Mutating a nanobody against a DUF1508 domain-containing protein from Micromonosporaceae

Target sequence: MIRFEARQDGSGRWRLVSRTRAGADVLAHEAGTPDLLPWRQAVEWLRRGGGEVEVVGTPVEHFHWVLHAADGTVVAESPAVHRDPAVCRIAFTNAERAARTVFGGLREPQASGGRLTRHPARLS

Starting nanobody, numbered sequentially along its chain: EVQLQASGGGFVQPGGSLRLSCAASGATFDDYEMGWFRQAPGKEREFVSAIVIGGGIMHYYADSVKGRFTISRDNSKNTVYLQMNSLRAEDTATYYCAWEPAYGGFSEDGYWGQGTQVTVSS

Predicted complex (target, then binder):
Amino acid sequence: MIRFEARQDGSGRWRLVSRTRAGADVLAHEAGTPDLLPWRQAVEWLRRGGGEVEVVGTPVEHFHWVLHAADGTVVAESPAVHRDPAVCRIAFTNAERAARTVFGGLREPQASGGRLTRHPARLS
Amino acid sequence: EVQLQASGGGFVQPGGSLRLSCAASGATFDDYEMGWFRQAPGKEREFVSAIVIGGGIMHYYADSVKGRFTISRDNSKNTVYLQMNSLRAEDTATYYCAWEPAYGGFSEDGYWGQGTQVTVSS
Repeated sequence: MIRFEARQDGSGRWRLVSRTRAGADVLAHEAGTPDLLPWRQAVEWLRRGGGEVEVVGTPVEHFHWVLHAADGTVVAESPAVHRDPAVCRIAFTNAERAARTVFGGLREPQASGGRLTRHPARLS
Repeated sequence: EVQLQASGGGFVQPGGSLRLSCAASGATFDDYEMGWFRQAPGKEREFVSAIVIGGGIMHYYADSVKGRFTISRDNSKNTVYLQMNSLRAEDTATYYCAWEPAYGGFSEDGYWGQGTQVTVSS
């Protein structure tokens, strides 16, 4: 199941989450300075594409991806959970697909109430 | 519960070919990821190749194997293959297959097979 969660306390914190057998995996979250970019704008870059993805890290620190808008602004990141940069690039593609699933053309998600859920994914 | 059986490893001379297979049982998801990783003695496990199913089919390869290895799957979609051509001594490793439901990203908590040994030596 894919869920979008955003805090309504002005912190700018949000996350895109997939439920796995081990719990919930965070697919994407806000950039390091979330007050500067509303979550709708950040998520739109994941949904529509056109940004630049950068894979950052080492095998010891693990890798995460960083998504840049066309003007270079960091709009979204992943947690550093991947031991391989190619796997991290796959994880970015998964986050893009998840964003299109949750925020596709059928319905717009609502941000009120702290947690947003469009519909369950077919994932367990 | 998903169980993975990897096979097809062996001993081969440099320049030779091998075909690995990984059969997944118990997988009921339409969208999933399957891939191959390898580990040589004293080294960390590294990514080799993956096939990702979700809205289409995507194929991924580590730079070190591009043009030599090809990942594919059978008509039943329960088995993936890794065709390894132009093998080199540095391809010597235990090869592990992995399976994840879509969006899983091949985490340590995913499903991993027991591995099959590939040895490339003259």

All structures and outcomes here were computed with a structural model, and none has been verified by experiment.

1. The first candidate combined F29I in CDR1 with F106V in CDR3 and scored far below the starting design, which remained the reference. Binder Phe29 had grazed target Leu123, while Phe106 lay lightly against the target's helical Val87 and Ile90. With both rings replaced, the model could not place the nanobody reliably, a result such faint contacts hardly explain.

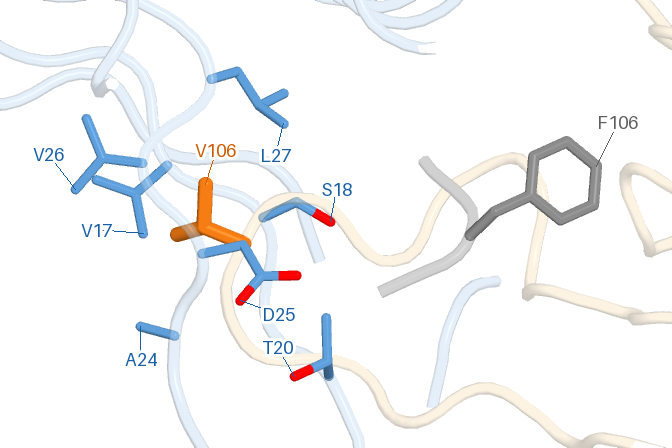
F106V overlaid on the reference pose near target Ser18, Thr20 and Asp25, with the old side chain gray, the new one orange and target residues blue. The close-ups each come from a single predicted structure, whose polar contacts are dashed; the text counts only contacts that most of the models share.

2. Y103S and E108V, both in CDR3, together scored far below the reference. Binder Tyr103 had rested against target Ile2, Leu27, Asn94, Arg97, Ala98 and Leu123, and Glu108 had formed a salt bridge with target Arg83. Serine offers little packing surface and valine has no charge, so either change could explain why no dependable pose emerged.

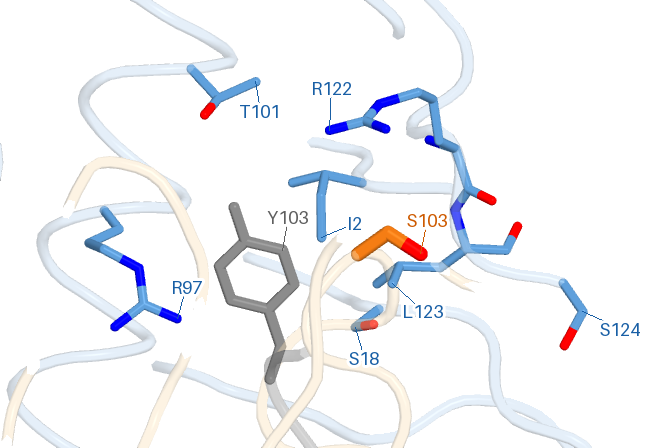
Y103S overlaid on the reference pose, with target Ile2, Arg97, Thr101 and Leu123.

3. Pairing F29I with P101Y gave a score far below the reference. Binder Pro101, in CDR3, had no stable contact with the target, and Phe29 only a marginal one. The binding mode became uncertain, perhaps because one of these residues helps shape its loop.

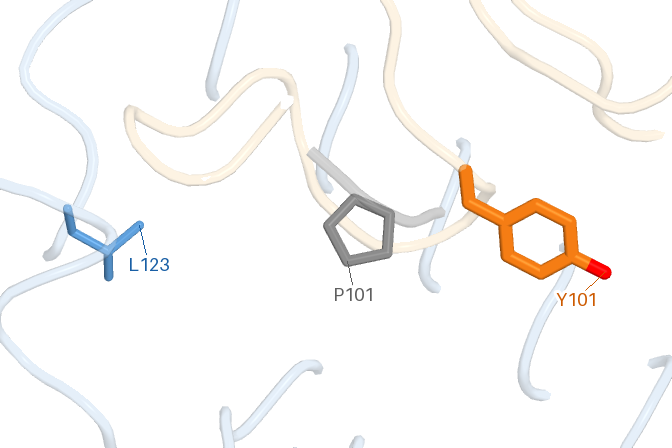
P101Y, shown with target Leu123.

4. On its own, E108W scored far below the reference. Tryptophan cannot replace the binder glutamate's salt bridge to target Arg83, and the complex was no longer modelled with confidence. Lost charge, added bulk or both may have been responsible.

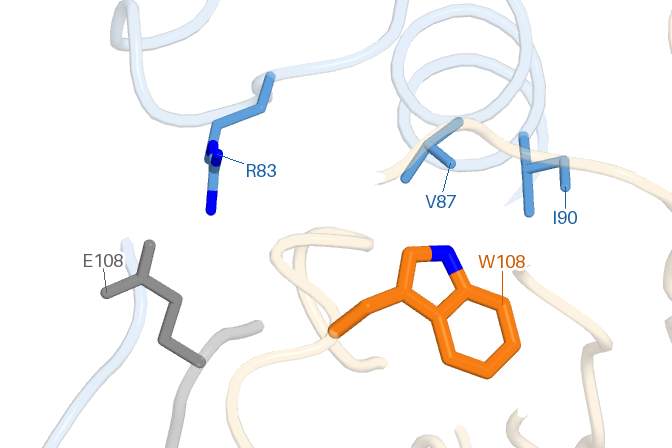
E108W overlaid on the reference pose, with target Arg83, Val87 and Ile90.

5. The candidate carrying F29D and F106N scored far below the reference. Polar side chains replaced the binder rings that had brushed target Leu123, Val87 and Ile90, and no reliable pose was found. As in the first candidate, the rings may have supported the loops, but their roles could not be separated.

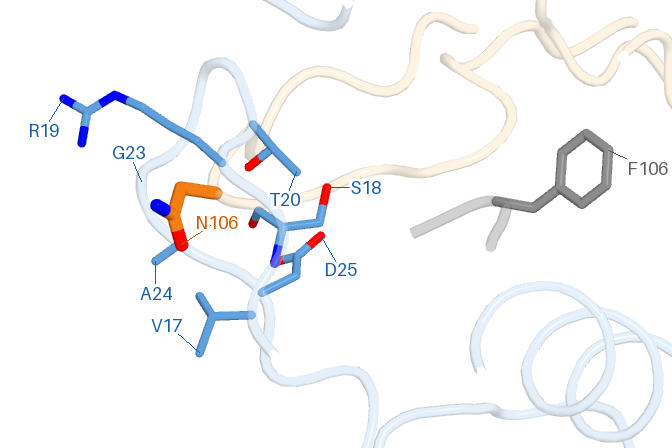
F106N overlaid on the reference pose, with target Ser18, Thr20 and Asp25.

6. With Y103R and Y111D, the score fell far below the reference. These mutations removed the binder's broadly packed Tyr103 and the CDR3 ring that lay against target Arg21. The pose was unresolved, suggesting that charges were poor substitutes for aromatic surface at one or both sites.

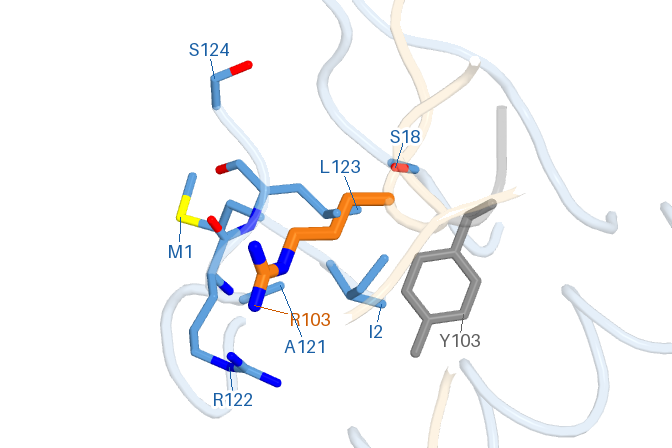
Y103R overlaid on the reference pose, with target Ile2, Ser18 and Leu123.

7. A50V in CDR2, together with Y111E, scored far below the reference. Binder Ala50 had only just reached target Ile90, and Tyr111 had packed against target Arg21. Glutamate could in principle pair with that arginine, but no trustworthy pose supported this, and crowding by valine could not be excluded.

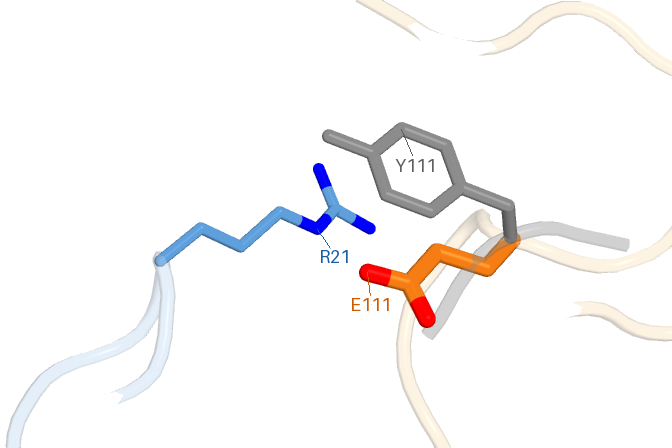
Y111E overlaid on the reference pose, beside target Arg21.

8. Combining G54F with Y103D produced a score far below the reference. Binder Gly54, in CDR2, had skimmed target Arg97. The model did not settle on a pose, consistent with the loss of Tyr103's packing, although the added phenylalanine may have contributed.

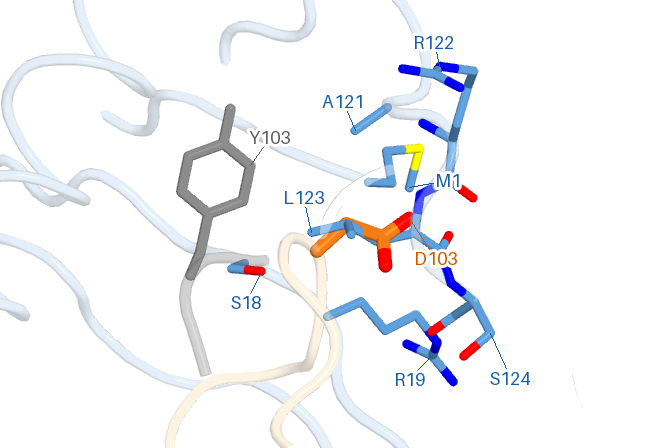
Y103D overlaid on the reference pose, with target Met1, Ser18 and Leu123.

9. The CDR1 mutations D30E and E33H scored below the reference. Binder Asp30 had no persistent target contact, whereas Glu33 hydrogen-bonded to target Asn94. The new pose was too uncertain to show whether histidine kept that bond or fitted poorly against the helix.

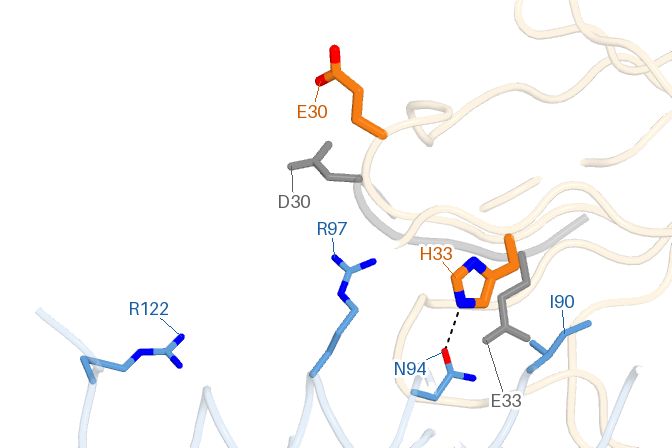
E33H and D30E, with target Ile90, Asn94 and Arg97.

10. D109G and G110A, neighbors in CDR3, scored above the reference and were carried forward. Both binder positions kept their backbone hydrogen bonds to target Arg21, though Asp109's packing on target Ala22 disappeared. Elsewhere, binder Asp31 gained a salt bridge to target Arg97, Val52 met target Ile90 and Tyr60 met target Arg89, while Phe37 left target Val87. Moving the flexible glycine along the loop may have helped the nanobody sit against the helix.

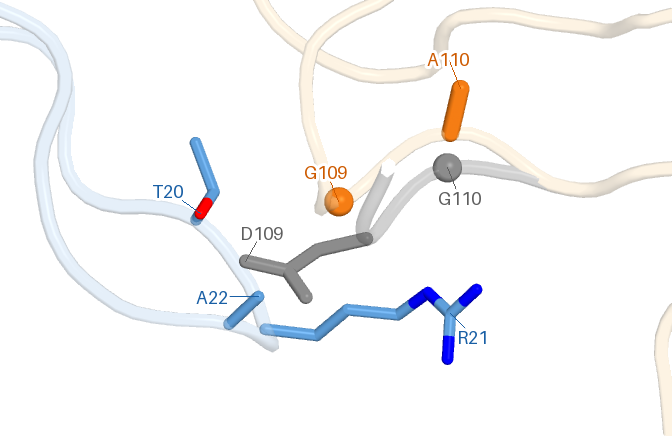
D109G and G110A beside target Thr20, Arg21 and Ala22, with the old binder overlaid on the new pose.

11. G54L with A110G scored far below the new reference. Binder Gly54 had lain at the edge of target Arg97 and Arg100, and Ala110 had bonded through its backbone to target Arg21. No convincing pose remained, possibly because consecutive glycines loosened CDR3 or leucine disturbed CDR2.

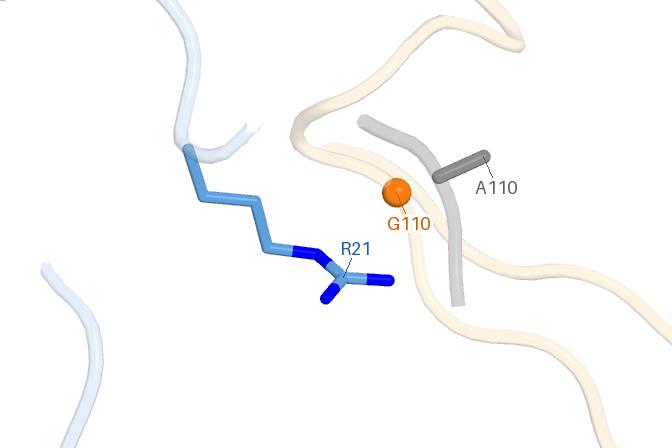
A110G overlaid on the reference pose, beside target Arg21.

12. The single mutation Y111L scored far below the reference. Binder Tyr111 had packed against target Arg21 and Leu123, but leucine held no lasting contact. Backbone hydrogen bonds from binder Ala110 to target Arg21 and from binder Tyr103 to target Asn94 also vanished, although binder Phe37 regained target Val87. A flat ring, able to lie along arginine, appeared to matter more than hydrophobicity alone.

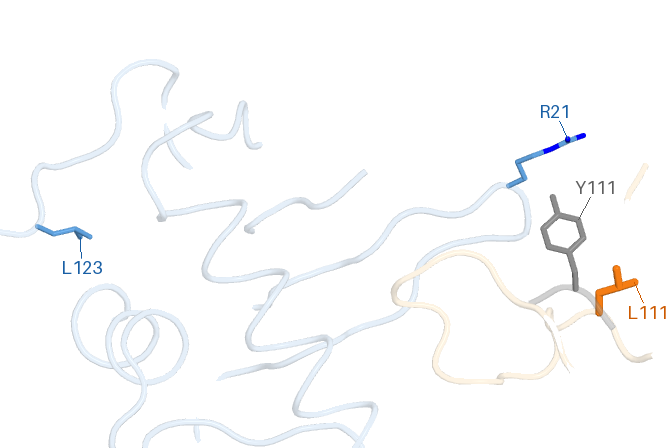
Y111L, with target Arg21 and Leu123.

13. E100D and G105I, both in CDR3, scored above the reference, and this candidate took its place. Binder position 100 made no regular target contact before or after. Gly105 had merely skirted target Val87, Ile90 and Asn94, whereas isoleucine packed against target Asp25, His82 and Ala91. The pose shifted: binder Tyr103 gave up target Leu27 and its backbone bond to target Asn94 but hydrogen-bonded to target Thr101, and binder Gly104 took over the Asn94 bond. Filling space between strand and helix is a plausible explanation, though isoleucine was never tested alone.

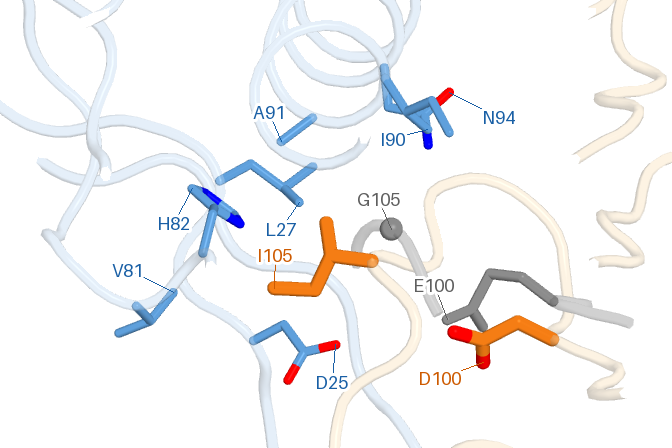
G105I and E100D, with target Asp25, His82, Ala91 and Asn94.

14. Next, E33V scored above the reference and was retained. The binder gave up a hydrogen bond to target Asn94 for only light contact with Ile90 and Asn94. Contacts alone do not explain the gain, but a compact, neutral side chain may have avoided the cost of partly burying a charge.

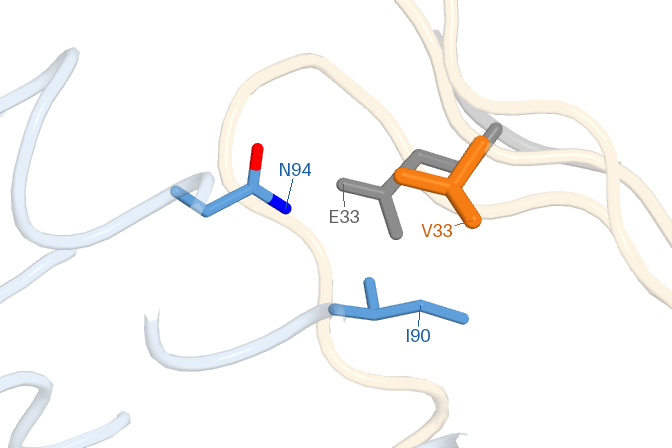
E33V, with target Ile90 and Asn94.

15. G54R and A110T scored about level with the reference and were not kept. Where glycine had scarcely reached the target, binder Arg54 hydrogen-bonded to target Thr93 and Asn94 and packed against Asn94 and Arg97, bringing like charges together. Binder Thr110 preserved the backbone bond to target Arg21. Binder Tyr103 recovered its earlier contacts and Phe106 packed on target Val87, but Phe47 lost target Ile90 and Tyr60 lost a hydrogen bond to target Thr93. Gains and costs apparently cancelled.

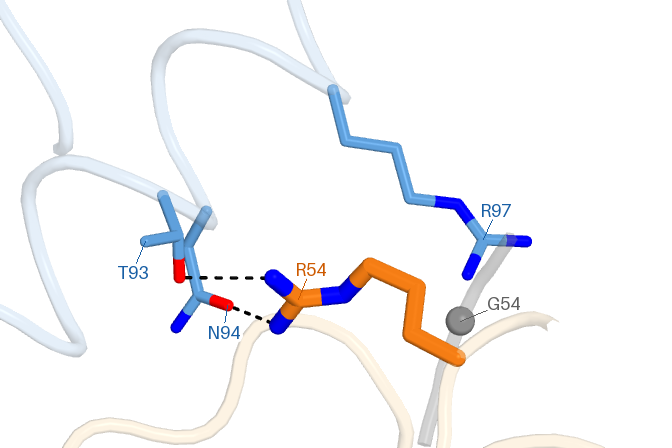
G54R, with target Thr93, Asn94 and Arg97.

16. Together, V33F and E108W scored far below the reference, with no credible pose. Binder Val33 had sat lightly against target Ile90 and Asn94, where a ring might not fit. Binder Glu108 by now only grazed target Ala22, so a broken salt bridge to Arg83 could not be the cause, and bulk at either position seemed more likely.

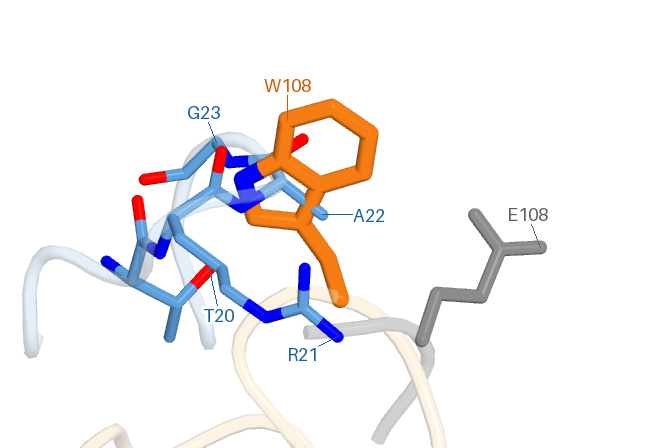
E108W overlaid on the reference pose, with target Thr20, Arg21 and Ala22.

17. The pair I53L and A110G scored below the reference. Binder position 53, in CDR2, still brushed target Arg97, and position 110 kept its backbone bond to target Arg21. These unchanged contacts did not explain the drop, though adjacent glycines may again have made CDR3 too flexible.

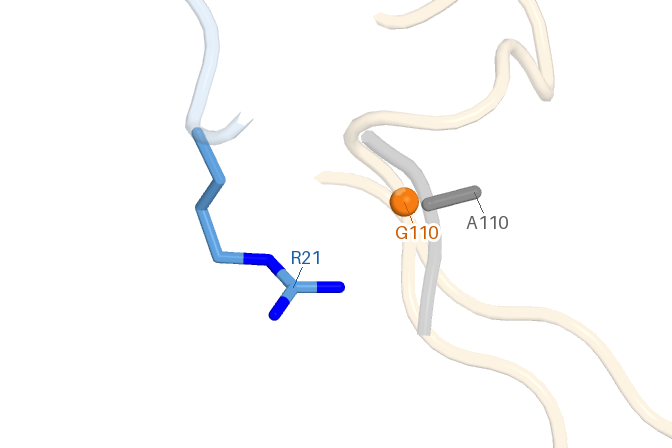
A110G, beside target Arg21.

18. G54D combined with F106W scored far below the reference. Binder Asp54 packed against target Arg97 and formed a salt bridge with target Arg100, where glycine had made little contact. Binder Trp106 turned a slight touch on target Ile90 into packing on Val87 and Ile90, and binder Met58 reached target Thr93. However, binder Asp31 lost its salt bridge to Arg97, which may have outweighed these additions.

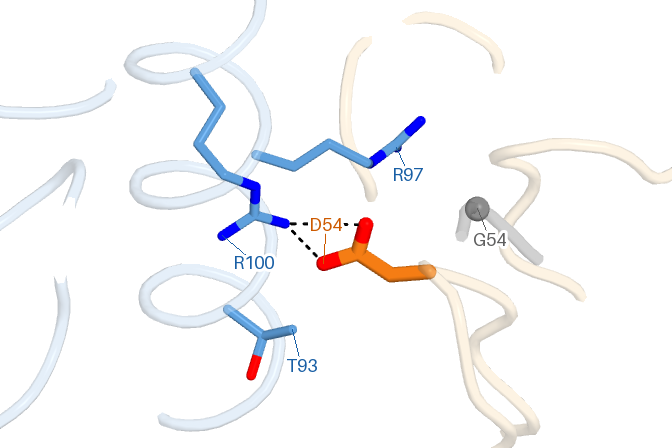
G54D, with target Thr93, Arg97 and Arg100.

The best design was candidate 14, carrying E33V, E100D, G105I, D109G and G110A. It scored far above the starting nanobody, and its interface was predicted with confidence.

Final sequence: EVQLQASGGGFVQPGGSLRLSCAASGATFDDYVMGWFRQAPGKEREFVSAIVIGGGIMHYYADSVKGRFTISRDNSKNTVYLQMNSLRAEDTATYYCAWDPAYGIFSEGAYWGQGTQVTVSS

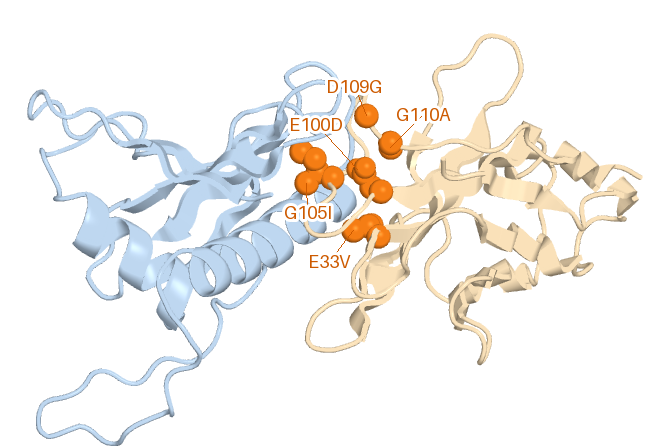
The final complex, with the target pale blue, the binder pale orange and side chains that differ from the start as orange spheres.

The predictions favor a binder that covers the target's helix with nonpolar and aromatic side chains: Phe47, Val52 and Tyr60 around target Ile90, with Tyr60 also bonding to target Thr93. Acidic binder residues Asp31 and Glu44 pair with target Arg97 and Arg83, while position 33 is better served by a small, neutral valine.

In CDR3, they favor Tyr103 against target Ile2, Arg97, Ala98 and Thr101, a branched hydrophobic residue at 105 beside target Ala91, and Ser107 bonding to target Asp25. The binder's Gly104 backbone engages target Asn94, while the Gly109 and Ala110 backbone and the Tyr111 ring hold target Arg21.

The clearest changes to avoid are leucine at binder position 111 and tryptophan at 108. Paired mutations also argue, less directly, against replacing Phe29, Tyr103 or Phe106, putting rings at 33, or having glycine at both 109 and 110. Extra contacts from position 54 brought no predicted benefit in candidates that also lost existing ones.